# Shaping a minibinder for an anti-sigma factor antagonist

The target is an anti-sigma factor antagonist from Planctomycetota.

Target sequence: MADSSLSISDQSGVHVVGFRDNSILDVLTIQKIGRELYELVEKDGKLKIVLDFENVRFLSSQALGVLLTLKRKADKAGAAVVLARLRPELARVFKITNLDKMFAFFDSQDAALAHFGVQPAREEKK

Starting binder: DMTLKEMAQIAYNRGEKIFREYKKETPNLSPEEEAYYRHLFGGVFLYLIAIERGLGPEEAKELKKILEELLKEQ

Backbone model:
Amino acid sequence: MADSSLSISDQSGVHVVGFRDNSILDVLTIQKIGRELYELVEKDGKLKIVLDFENVRFLSSQALGVLLTLKRKADKAGAAVVLARLRPELARVFKITNLDKMFAFFDSQDAALAHFGVQPAREEKK
Amino acid sequence: DMTLKEMAQIAYNRGEKIFREYKKETPNLSPEEEAYYRHLFGGVFLYLIAIERGLGPEEAKELKKILEELLKEQ
Repeated sequence: MADSSLSISDQSGVHVVGFRDNSILDVLTIQKIGRELYELVEKDGKLKIVLDFENVRFLSSQALGVLLTLKRKADKAGAAVVLARLRPELARVFKITNLDKMFAFFDSQDAALAHFGVQPAREEKK
Repeated sequence: DMTLKEMAQIAYNRGEKIFREYKKETPNLSPEEEAYYRHLFGGVFLYLIAIERGLGPEEAKELKKILEELLKEQ
């Protein structure tokens, strides 16, 4: 858990994935993150995933490649992947490059969960 | 058909065009921030091209290497 690049919780069948390290985007870390996410998607073709970018300040082109690969694998498997809490400068990057047409974005975990028809637990509001 | 070098050049050109538009609306970027965004925008189009063309991991690595060389030349 503390050694993983990801934090993952289950919110009524939706996997909420957070990133523990916001400044580590080297090749080995990116590959590890990619493997963990690909395994989630390929394991269950009806999986619902929220990627929470609150801690992510820096997104390298390699990390972007992982996100694009994940989206393609999710589409193939029938899984749904949405993004939450992108910093404004990152959201602008997705918009200006038209990547926003590939992903749904939400301002909060609650909004992303509501997209999947899930209300967040009371304790998670904190 | 299109070579990896030509694909990288397309990604670079598209990324640089987007960077110029981004800079117009985001003044006072530091040199480090400019480098970050230039690499990021080039990378977006590089990986979109790789997906569109069905390139494997080794070809994508080579594309990235060529793109990085183009970004260094200014």

All structures and binding outcomes here are computed predictions, untested in the lab.

## Along the binder's first two helices

Q: The binder's Ile51, in helix 2, rests against the target's Leu68 and Arg72. Does swapping isoleucine 51 to phenylalanine improve recognition?

A: No, predicted recognition is about the same, so the starting design stays. The ring keeps both partners and reaches the target's Met102, but other contacts come and go, perhaps cancelling any benefit.

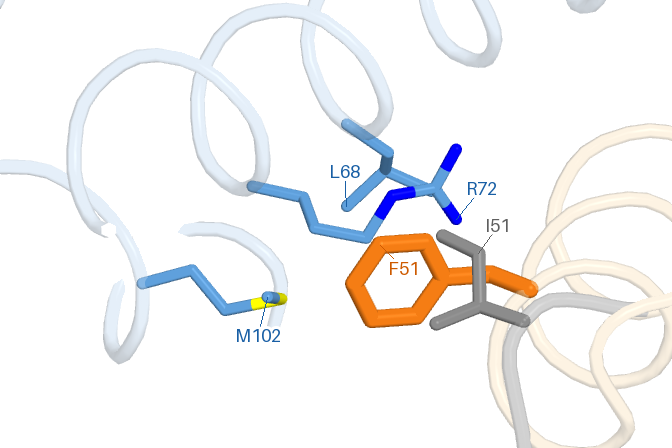
Isoleucine 51 (gray) to phenylalanine (orange), with the target's Leu68, Arg72 and Met102 in blue. Here and below, any dashes link polar atoms that lie close in one sampled model; the text counts only contacts that most of the models share.

Q: In helix 1, the binder's Tyr22 hydrogen-bonds to the target's Arg92 and lies against it and Ile96. Is tyrosine 22 to arginine worth it?

A: Probably not; binding is predicted to fall, and Tyr22 stays. The binder can no longer be placed with confidence. A positive charge beside the target's Arg92 is a plausible cause.

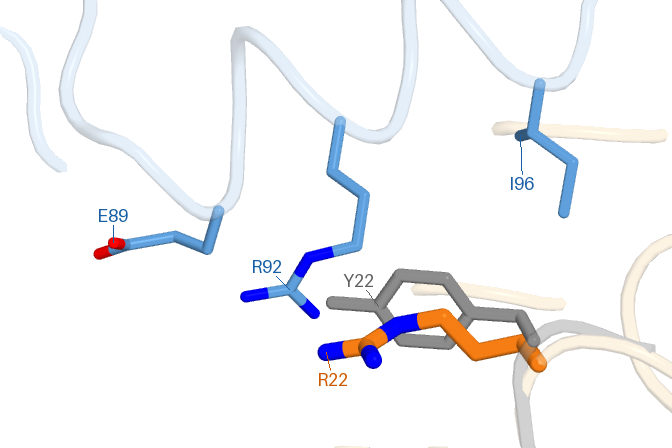
Tyrosine 22 to arginine, overlaid on the earlier pose beside the target's Glu89, Arg92 and Ile96.

Q: The binder's Glu21 only grazes the target's Ile96. Where does glutamate 21 to proline belong: stronger binder, weaker binder or no change?

A: Weaker binder, by prediction, so it is dropped. No reliable binding position emerges. Proline lacks the backbone NH that a helix uses for hydrogen bonding, so it probably distorts helix 1.

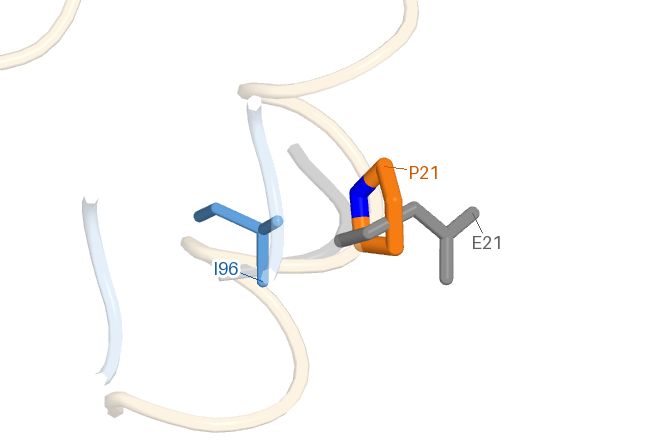
Glutamate 21 to proline, near the target's Ile96.

Q: The binder's Tyr47 covers the target's Ser61, Gln62 and Gly65, while its Ile51 meets the target's Leu68 and Arg72. Do tyrosine 47 to glutamine and isoleucine 51 to phenylalanine improve recognition?

A: Yes, predicted recognition improves, making this the best design so far. Gln47 keeps the target's Ser61 and Gly65 but releases Gln62, and Phe51 again reaches the target's Met102. Since Phe51 alone changes little, glutamine appears to make the difference, though it may need Phe51 alongside. A slimmer polar side chain may suit this serine and glycine patch.

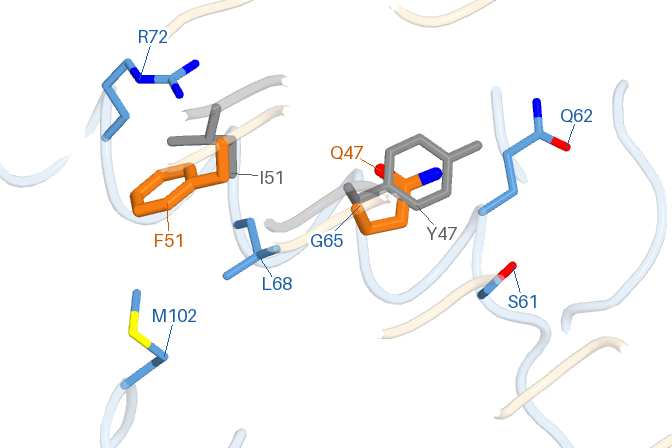
Tyrosine 47 to glutamine and isoleucine 51 to phenylalanine, with the target's Ser61, Gln62, Gly65, Leu68, Arg72 and Met102.

## The hydrophobic middle and the target's loop

Q: The binder's Leu40 touches the target's Ser60, Ser61 and Val93, and its Phe45 touches the target's Thr97. Are leucine 40 to phenylalanine and phenylalanine 45 to leucine worth making?

A: Probably not; predicted binding falls, and neither is kept. Phe40 has the same partners as before, while Leu45 makes no lasting contact. Crowding at 40 or lost reach at 45 could be responsible.

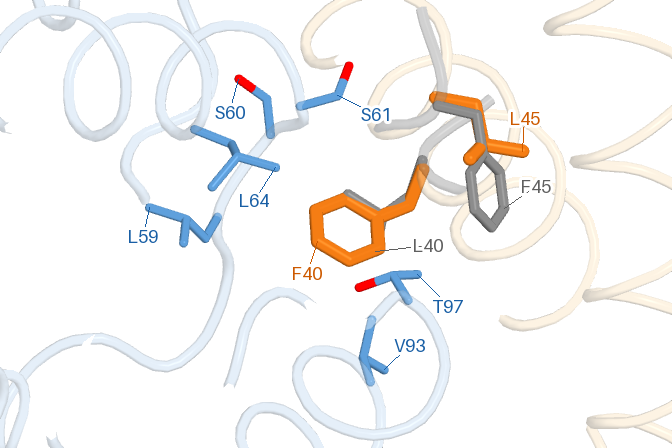
Leucine 40 to phenylalanine and phenylalanine 45 to leucine, with target residues including Ser60, Ser61, Val93 and Thr97.

Q: The binder's Tyr36 leans on Phe58 in a target loop and hydrogen-bonds to the neighboring Leu59 backbone. The binder's Phe41 sits on the target's Val93, Ile96 and Thr97. Is tyrosine 36 to valine with phenylalanine 41 to asparagine stronger, weaker or no different?

A: Far weaker in the prediction, so both are discarded. The modelled complex becomes uncertain. Valine's side chain cannot make the hydrogen bond, and polar asparagine is a poor match for a greasy patch, so either swap could be to blame.

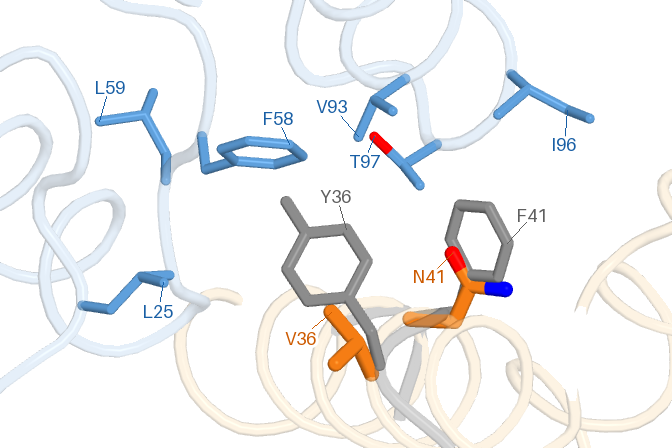
Tyrosine 36 to valine and phenylalanine 41 to asparagine, overlaid on the earlier pose near the target's Phe58, Leu59, Val93, Ile96 and Thr97.

Q: The binder's Ile18 contacts the target's Ile96, and its Tyr36 holds the target's Phe58 and Leu59. Do isoleucine 18 to phenylalanine and tyrosine 36 to leucine improve recognition?

A: No, predicted recognition worsens sharply, and neither carries forward. The binder finds no convincing placement. Leucine lacks tyrosine's ring and hydroxyl, and a ring at 18 may be too bulky, but this design cannot separate those effects.

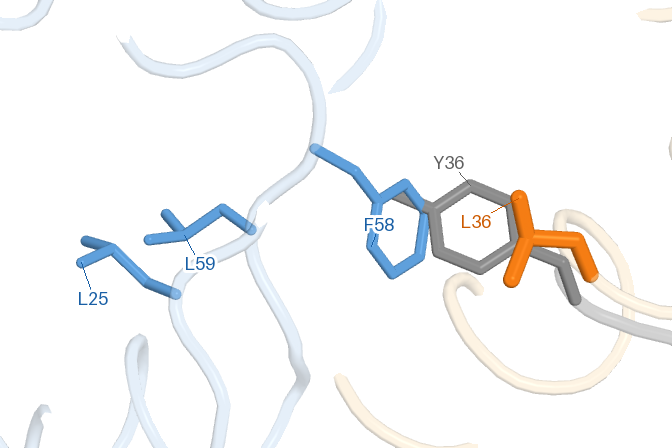
Tyrosine 36 to leucine, beside the target's Leu25, Phe58 and Leu59.

Q: Midway along helix 2, the binder's Val44 nestles against the target's Thr97 and Leu99. Is valine 44 to isoleucine worth it?

A: Probably, yes. A gain in binding is predicted, and this becomes the best design so far. Ile44 keeps both partners and also reaches the target's Leu64. Its extra carbon likely fills a small hydrophobic gap while preserving valine's branched shape.

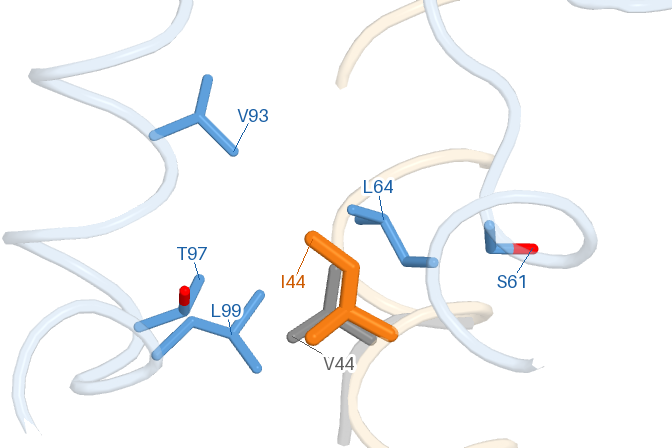
Valine 44 to isoleucine, among the target's Ser61, Leu64, Val93, Thr97 and Leu99.

Q: The binder's Tyr36 engages the target's Phe58 and Leu59, and its Leu48 lies on the target's Leu68 and Leu99. Which bin fits tyrosine 36 to phenylalanine with leucine 48 to glycine: stronger, weaker or unchanged?

A: Much weaker, as computed, so both are left behind. There is no trustworthy complex to inspect. Phenylalanine lacks the hydrogen-bonding hydroxyl, while glycine removes a hydrophobic side chain and tends to loosen helices. Either or both could matter.

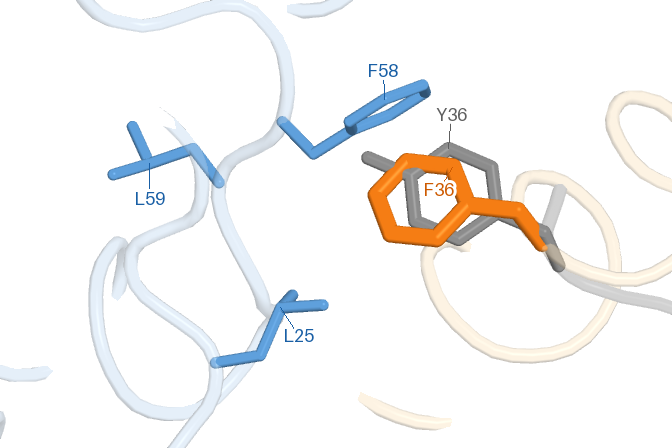
Tyrosine 36 to phenylalanine, beside the target's Leu25, Phe58 and Leu59.

## Around the rim of the interface

Q: The binder's Glu21 brushes the target's Ile96, and its Phe51 lies against the target's Leu68, Arg72 and Met102. Do glutamate 21 to alanine and phenylalanine 51 to aspartate improve recognition?

A: No, modelled recognition worsens, and the pair is dropped. Ala21 still brushes the same residue. Asp51 forms a salt bridge with the target's Arg72 but gives up the ring's packing, and the binder's Gln47 loses the target's Ser61. The charge pair probably fails to repay the lost hydrophobic contact, though alanine may contribute.

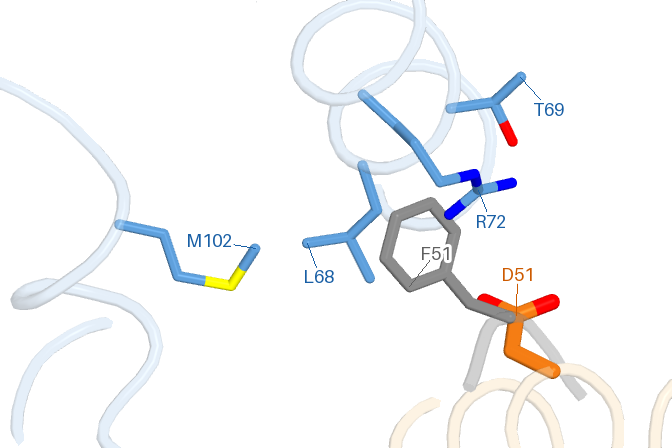
Phenylalanine 51 to aspartate, with the target's Leu68, Thr69, Arg72 and Met102.

Q: The binder's Gln47 sits over the target's Ser61 and Gly65. Is glutamine 47 to glutamate worthwhile?

A: Not for binding; little change is expected, so Gln47 stays. Glutamate keeps the same contacts, and the binder's Glu25 now touches the target's Arg92. Shape may matter more than charge at 47.

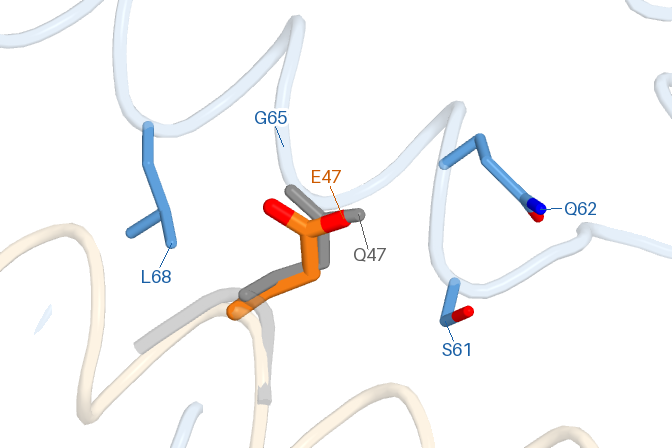
Glutamine 47 to glutamate, with the target's Ser61, Gln62, Gly65 and Leu68.

Q: The binder's Ile18 rests on the target's Ile96, while its Thr26, in the loop after helix 1, now only skims the target's Arg92. Do isoleucine 18 to alanine and threonine 26 to alanine make a stronger binder, a weaker one or no change?

A: A far stronger binder is predicted, and it becomes the best design so far. Ala18 hardly reaches the target's Ile96, and Ala26 has no stable contact. However, the binder's Glu21 and Tyr22 now both settle against that Ile96, and Tyr22 also meets the target's Val93. Smaller side chains may let helix 1 seat more snugly, though neither swap can be credited alone.

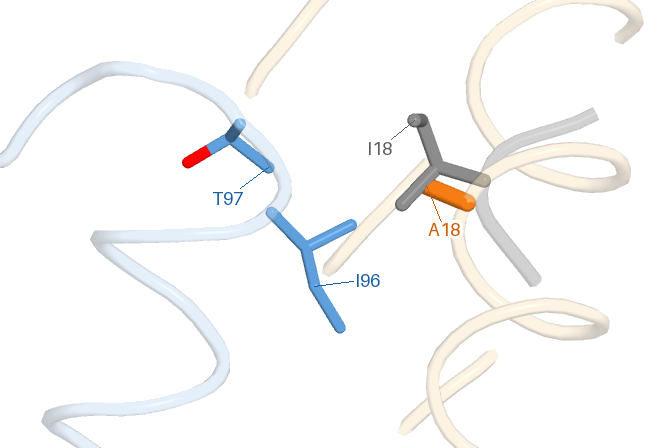
Isoleucine 18 to alanine, near the target's Ile96 and Thr97.

Q: The binder's Ala35 has no regular target partner, and its Gln47 meets the target's Ser61 and Gly65. Do alanine 35 to arginine and glutamine 47 to glutamate improve recognition?

A: No, predicted recognition is essentially unaffected, and neither is kept. Arg35 finds no partner either, and Glu47 again preserves glutamine's contacts, probably because their shapes are so similar.

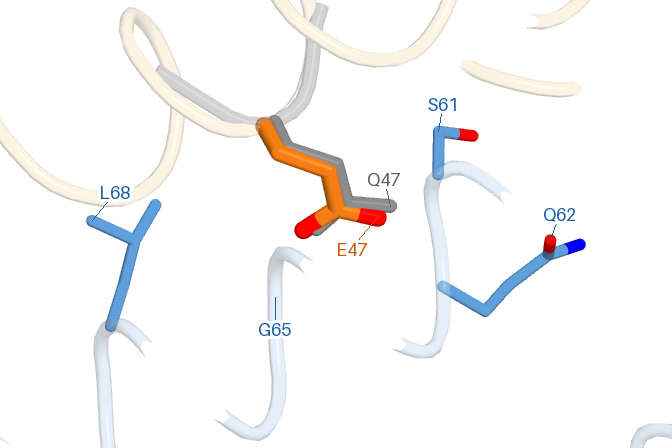
Glutamine 47 to glutamate, facing the target's Ser61, Gln62, Gly65 and Leu68.

## Helix 3 and the surrounding surface

Q: The binder's Leu4 makes no consistent target contact, and its Lys64, in helix 3, grazes the target's Gln62. Are leucine 4 to phenylalanine and lysine 64 to arginine worth it?

A: Not for binding; the prediction is about level, so both are set aside. Phe4 stays out of the interface. Arg64 hydrogen-bonds to the target's Ser61 and lies against Gln62, yet these contacts bring no evident gain.

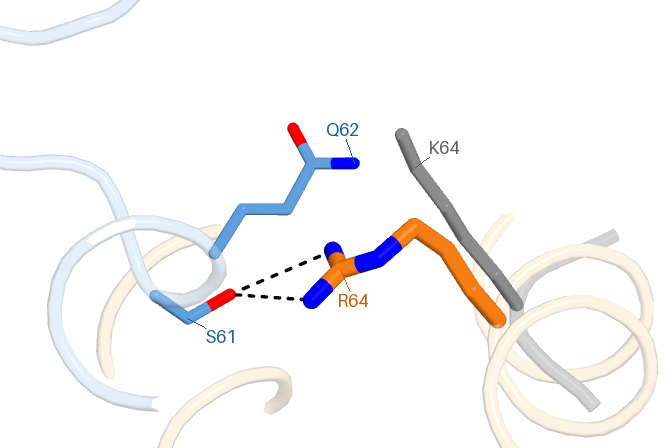
Lysine 64 to arginine, with the target's Ser61 and Gln62.

Q: Take lysine 64 to arginine alone, starting from the same light touch on the target's Gln62. Stronger, weaker or no change?

A: No real change is predicted, and Lys64 stays. Arginine makes the same new contacts, and the binder's Phe51 picks up the target's Met102 again. A hydrogen bond at the edge may merely replace one with water.

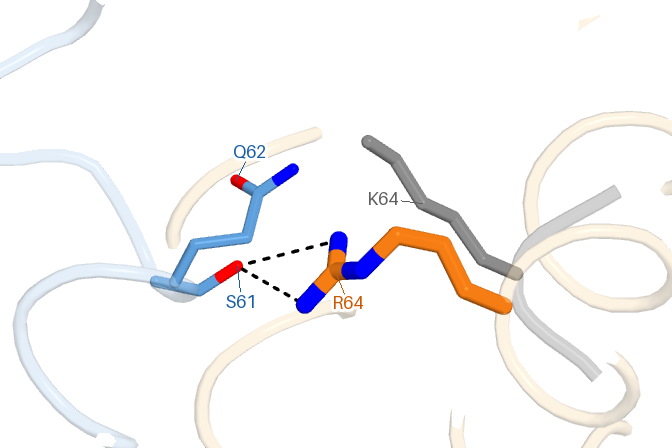
Lysine 64 to arginine on its own, beside the target's Ser61 and Gln62.

Q: The binder's Phe45 touches the target's Thr97, while its Glu68, in helix 3, has no stable target contact. Do phenylalanine 45 to tyrosine and glutamate 68 to asparagine improve recognition?

A: No, computed recognition stays about the same, and neither is adopted. Tyr45 keeps the contact and Asn68 gains none. The ring seems to serve equally well with or without a hydroxyl.

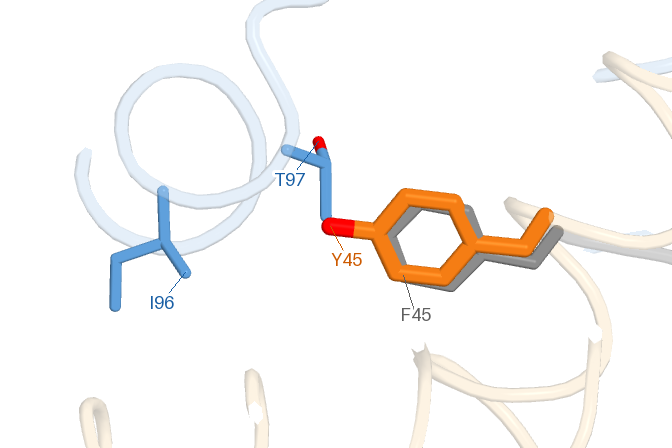
Phenylalanine 45 to tyrosine, near the target's Ile96 and Thr97.

## Helix 1 and the patch around the target's Ile96

Q: The binder's Ile10 lies in helix 1, away from the target. Is isoleucine 10 to leucine worth making?

A: Not for binding; no shift is expected, so Ile10 stays. Leucine is also out of reach, and such a mild swap probably leaves the fold intact.

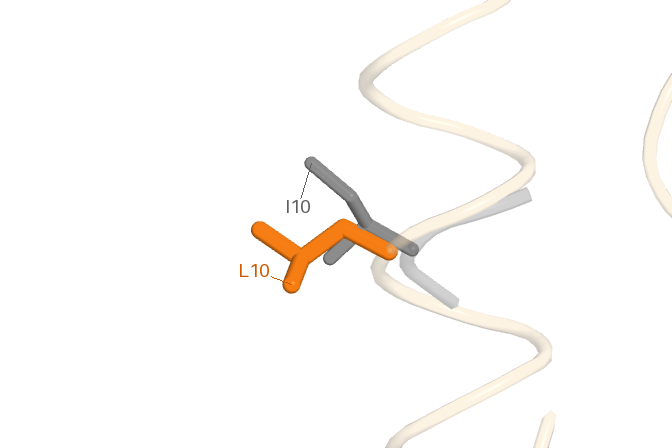
Isoleucine 10 to leucine, with no target residue close enough to show.

Q: The binder's Glu21 now rests on the target's Ile96, and its Glu32, in helix 2, has no lasting target partner. Is glutamate 21 to arginine with glutamate 32 to glycine stronger, weaker or unchanged?

A: About unchanged by prediction, so neither carries forward. Arg21 keeps the contact, and Gly32 makes none. Tolerating a reversed charge suggests that position 21 touches the target through the carbon stretch of its side chain.

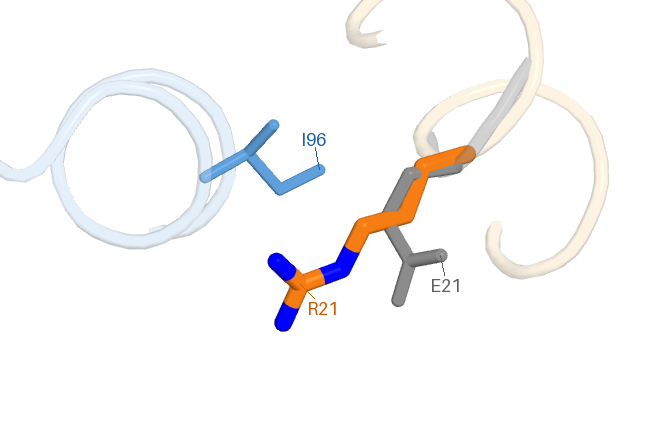
Glutamate 21 to arginine, against the target's Ile96.

Q: The binder's Glu21 meets the target's Ile96, and its Phe41 spans the target's Val93, Ile96 and Thr97. Do glutamate 21 to methionine and phenylalanine 41 to methionine improve recognition?

A: No, predicted recognition is much the same, and the best design so far stands. Met21 keeps its contact, Met41 retains only the target's Val93, and the binder's Leu48 gains the target's Met102. A flexible hydrophobic side chain may suffice at 41, or the other changes may offset a loss.

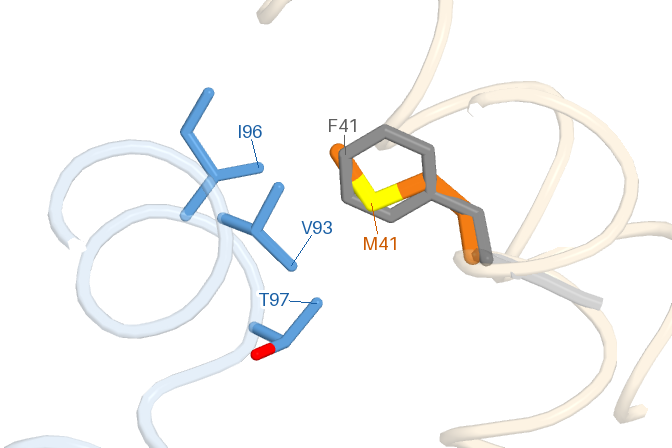
Phenylalanine 41 to methionine, with the target's Val93, Ile96 and Thr97.

## The whole interface

The best design overall carries isoleucine 18 to alanine, threonine 26 to alanine, valine 44 to isoleucine, tyrosine 47 to glutamine and isoleucine 51 to phenylalanine. It is predicted to bind far better than the start, with a confidently modelled interface.

Final binder: DMTLKEMAQIAYNRGEKAFREYKKEAPNLSPEEEAYYRHLFGGIFLQLIAFERGLGPEEAKELKKILEELLKEQ

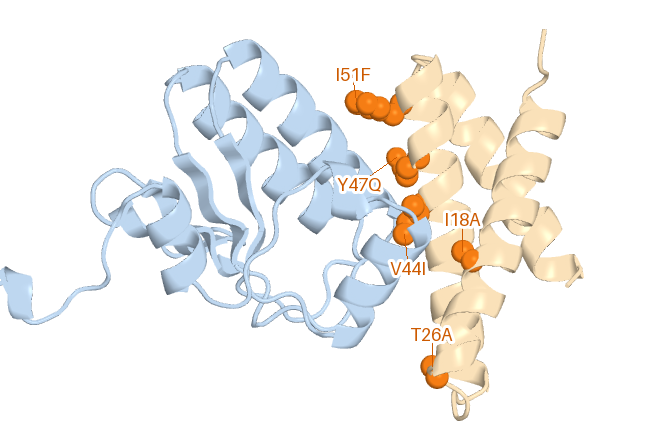
The final complex, with the target pale blue, the binder pale orange and side chains that differ from the start as orange spheres.

The predictions favor a hydrophobic stripe along the binder's helix 2. Tyr37, Leu40 and Phe41 gather on the target's Val93. Isoleucine beats valine at 44, facing the target's Thr97 and Leu99. A phenylalanine or tyrosine at 45 reaches the target's Thr97, while the binder's Leu48 and Phe51 cover the target's Leu68.

Beside that stripe, they favor Tyr36, which hydrogen-bonds to the target's loop backbone, and glutamine or glutamate at 47, over the target's Ser61 and Gly65. Alanines at binder positions 18 and 26 are favored as a pair, with Tyr22 lying across the target's Arg92, Val93 and Ile96. The binder's Glu25 forms a salt bridge to that arginine.

The predictions argue against proline at binder position 21 and arginine at 22. With less certainty, because these swaps come in pairs, they also disfavor replacing Tyr36 or placing phenylalanine at 18 or 40, asparagine at 41, leucine at 45, glycine at 48 or aspartate at 51. Overall, they reward a snug hydrophobic fit more than extra polar contacts at the rim.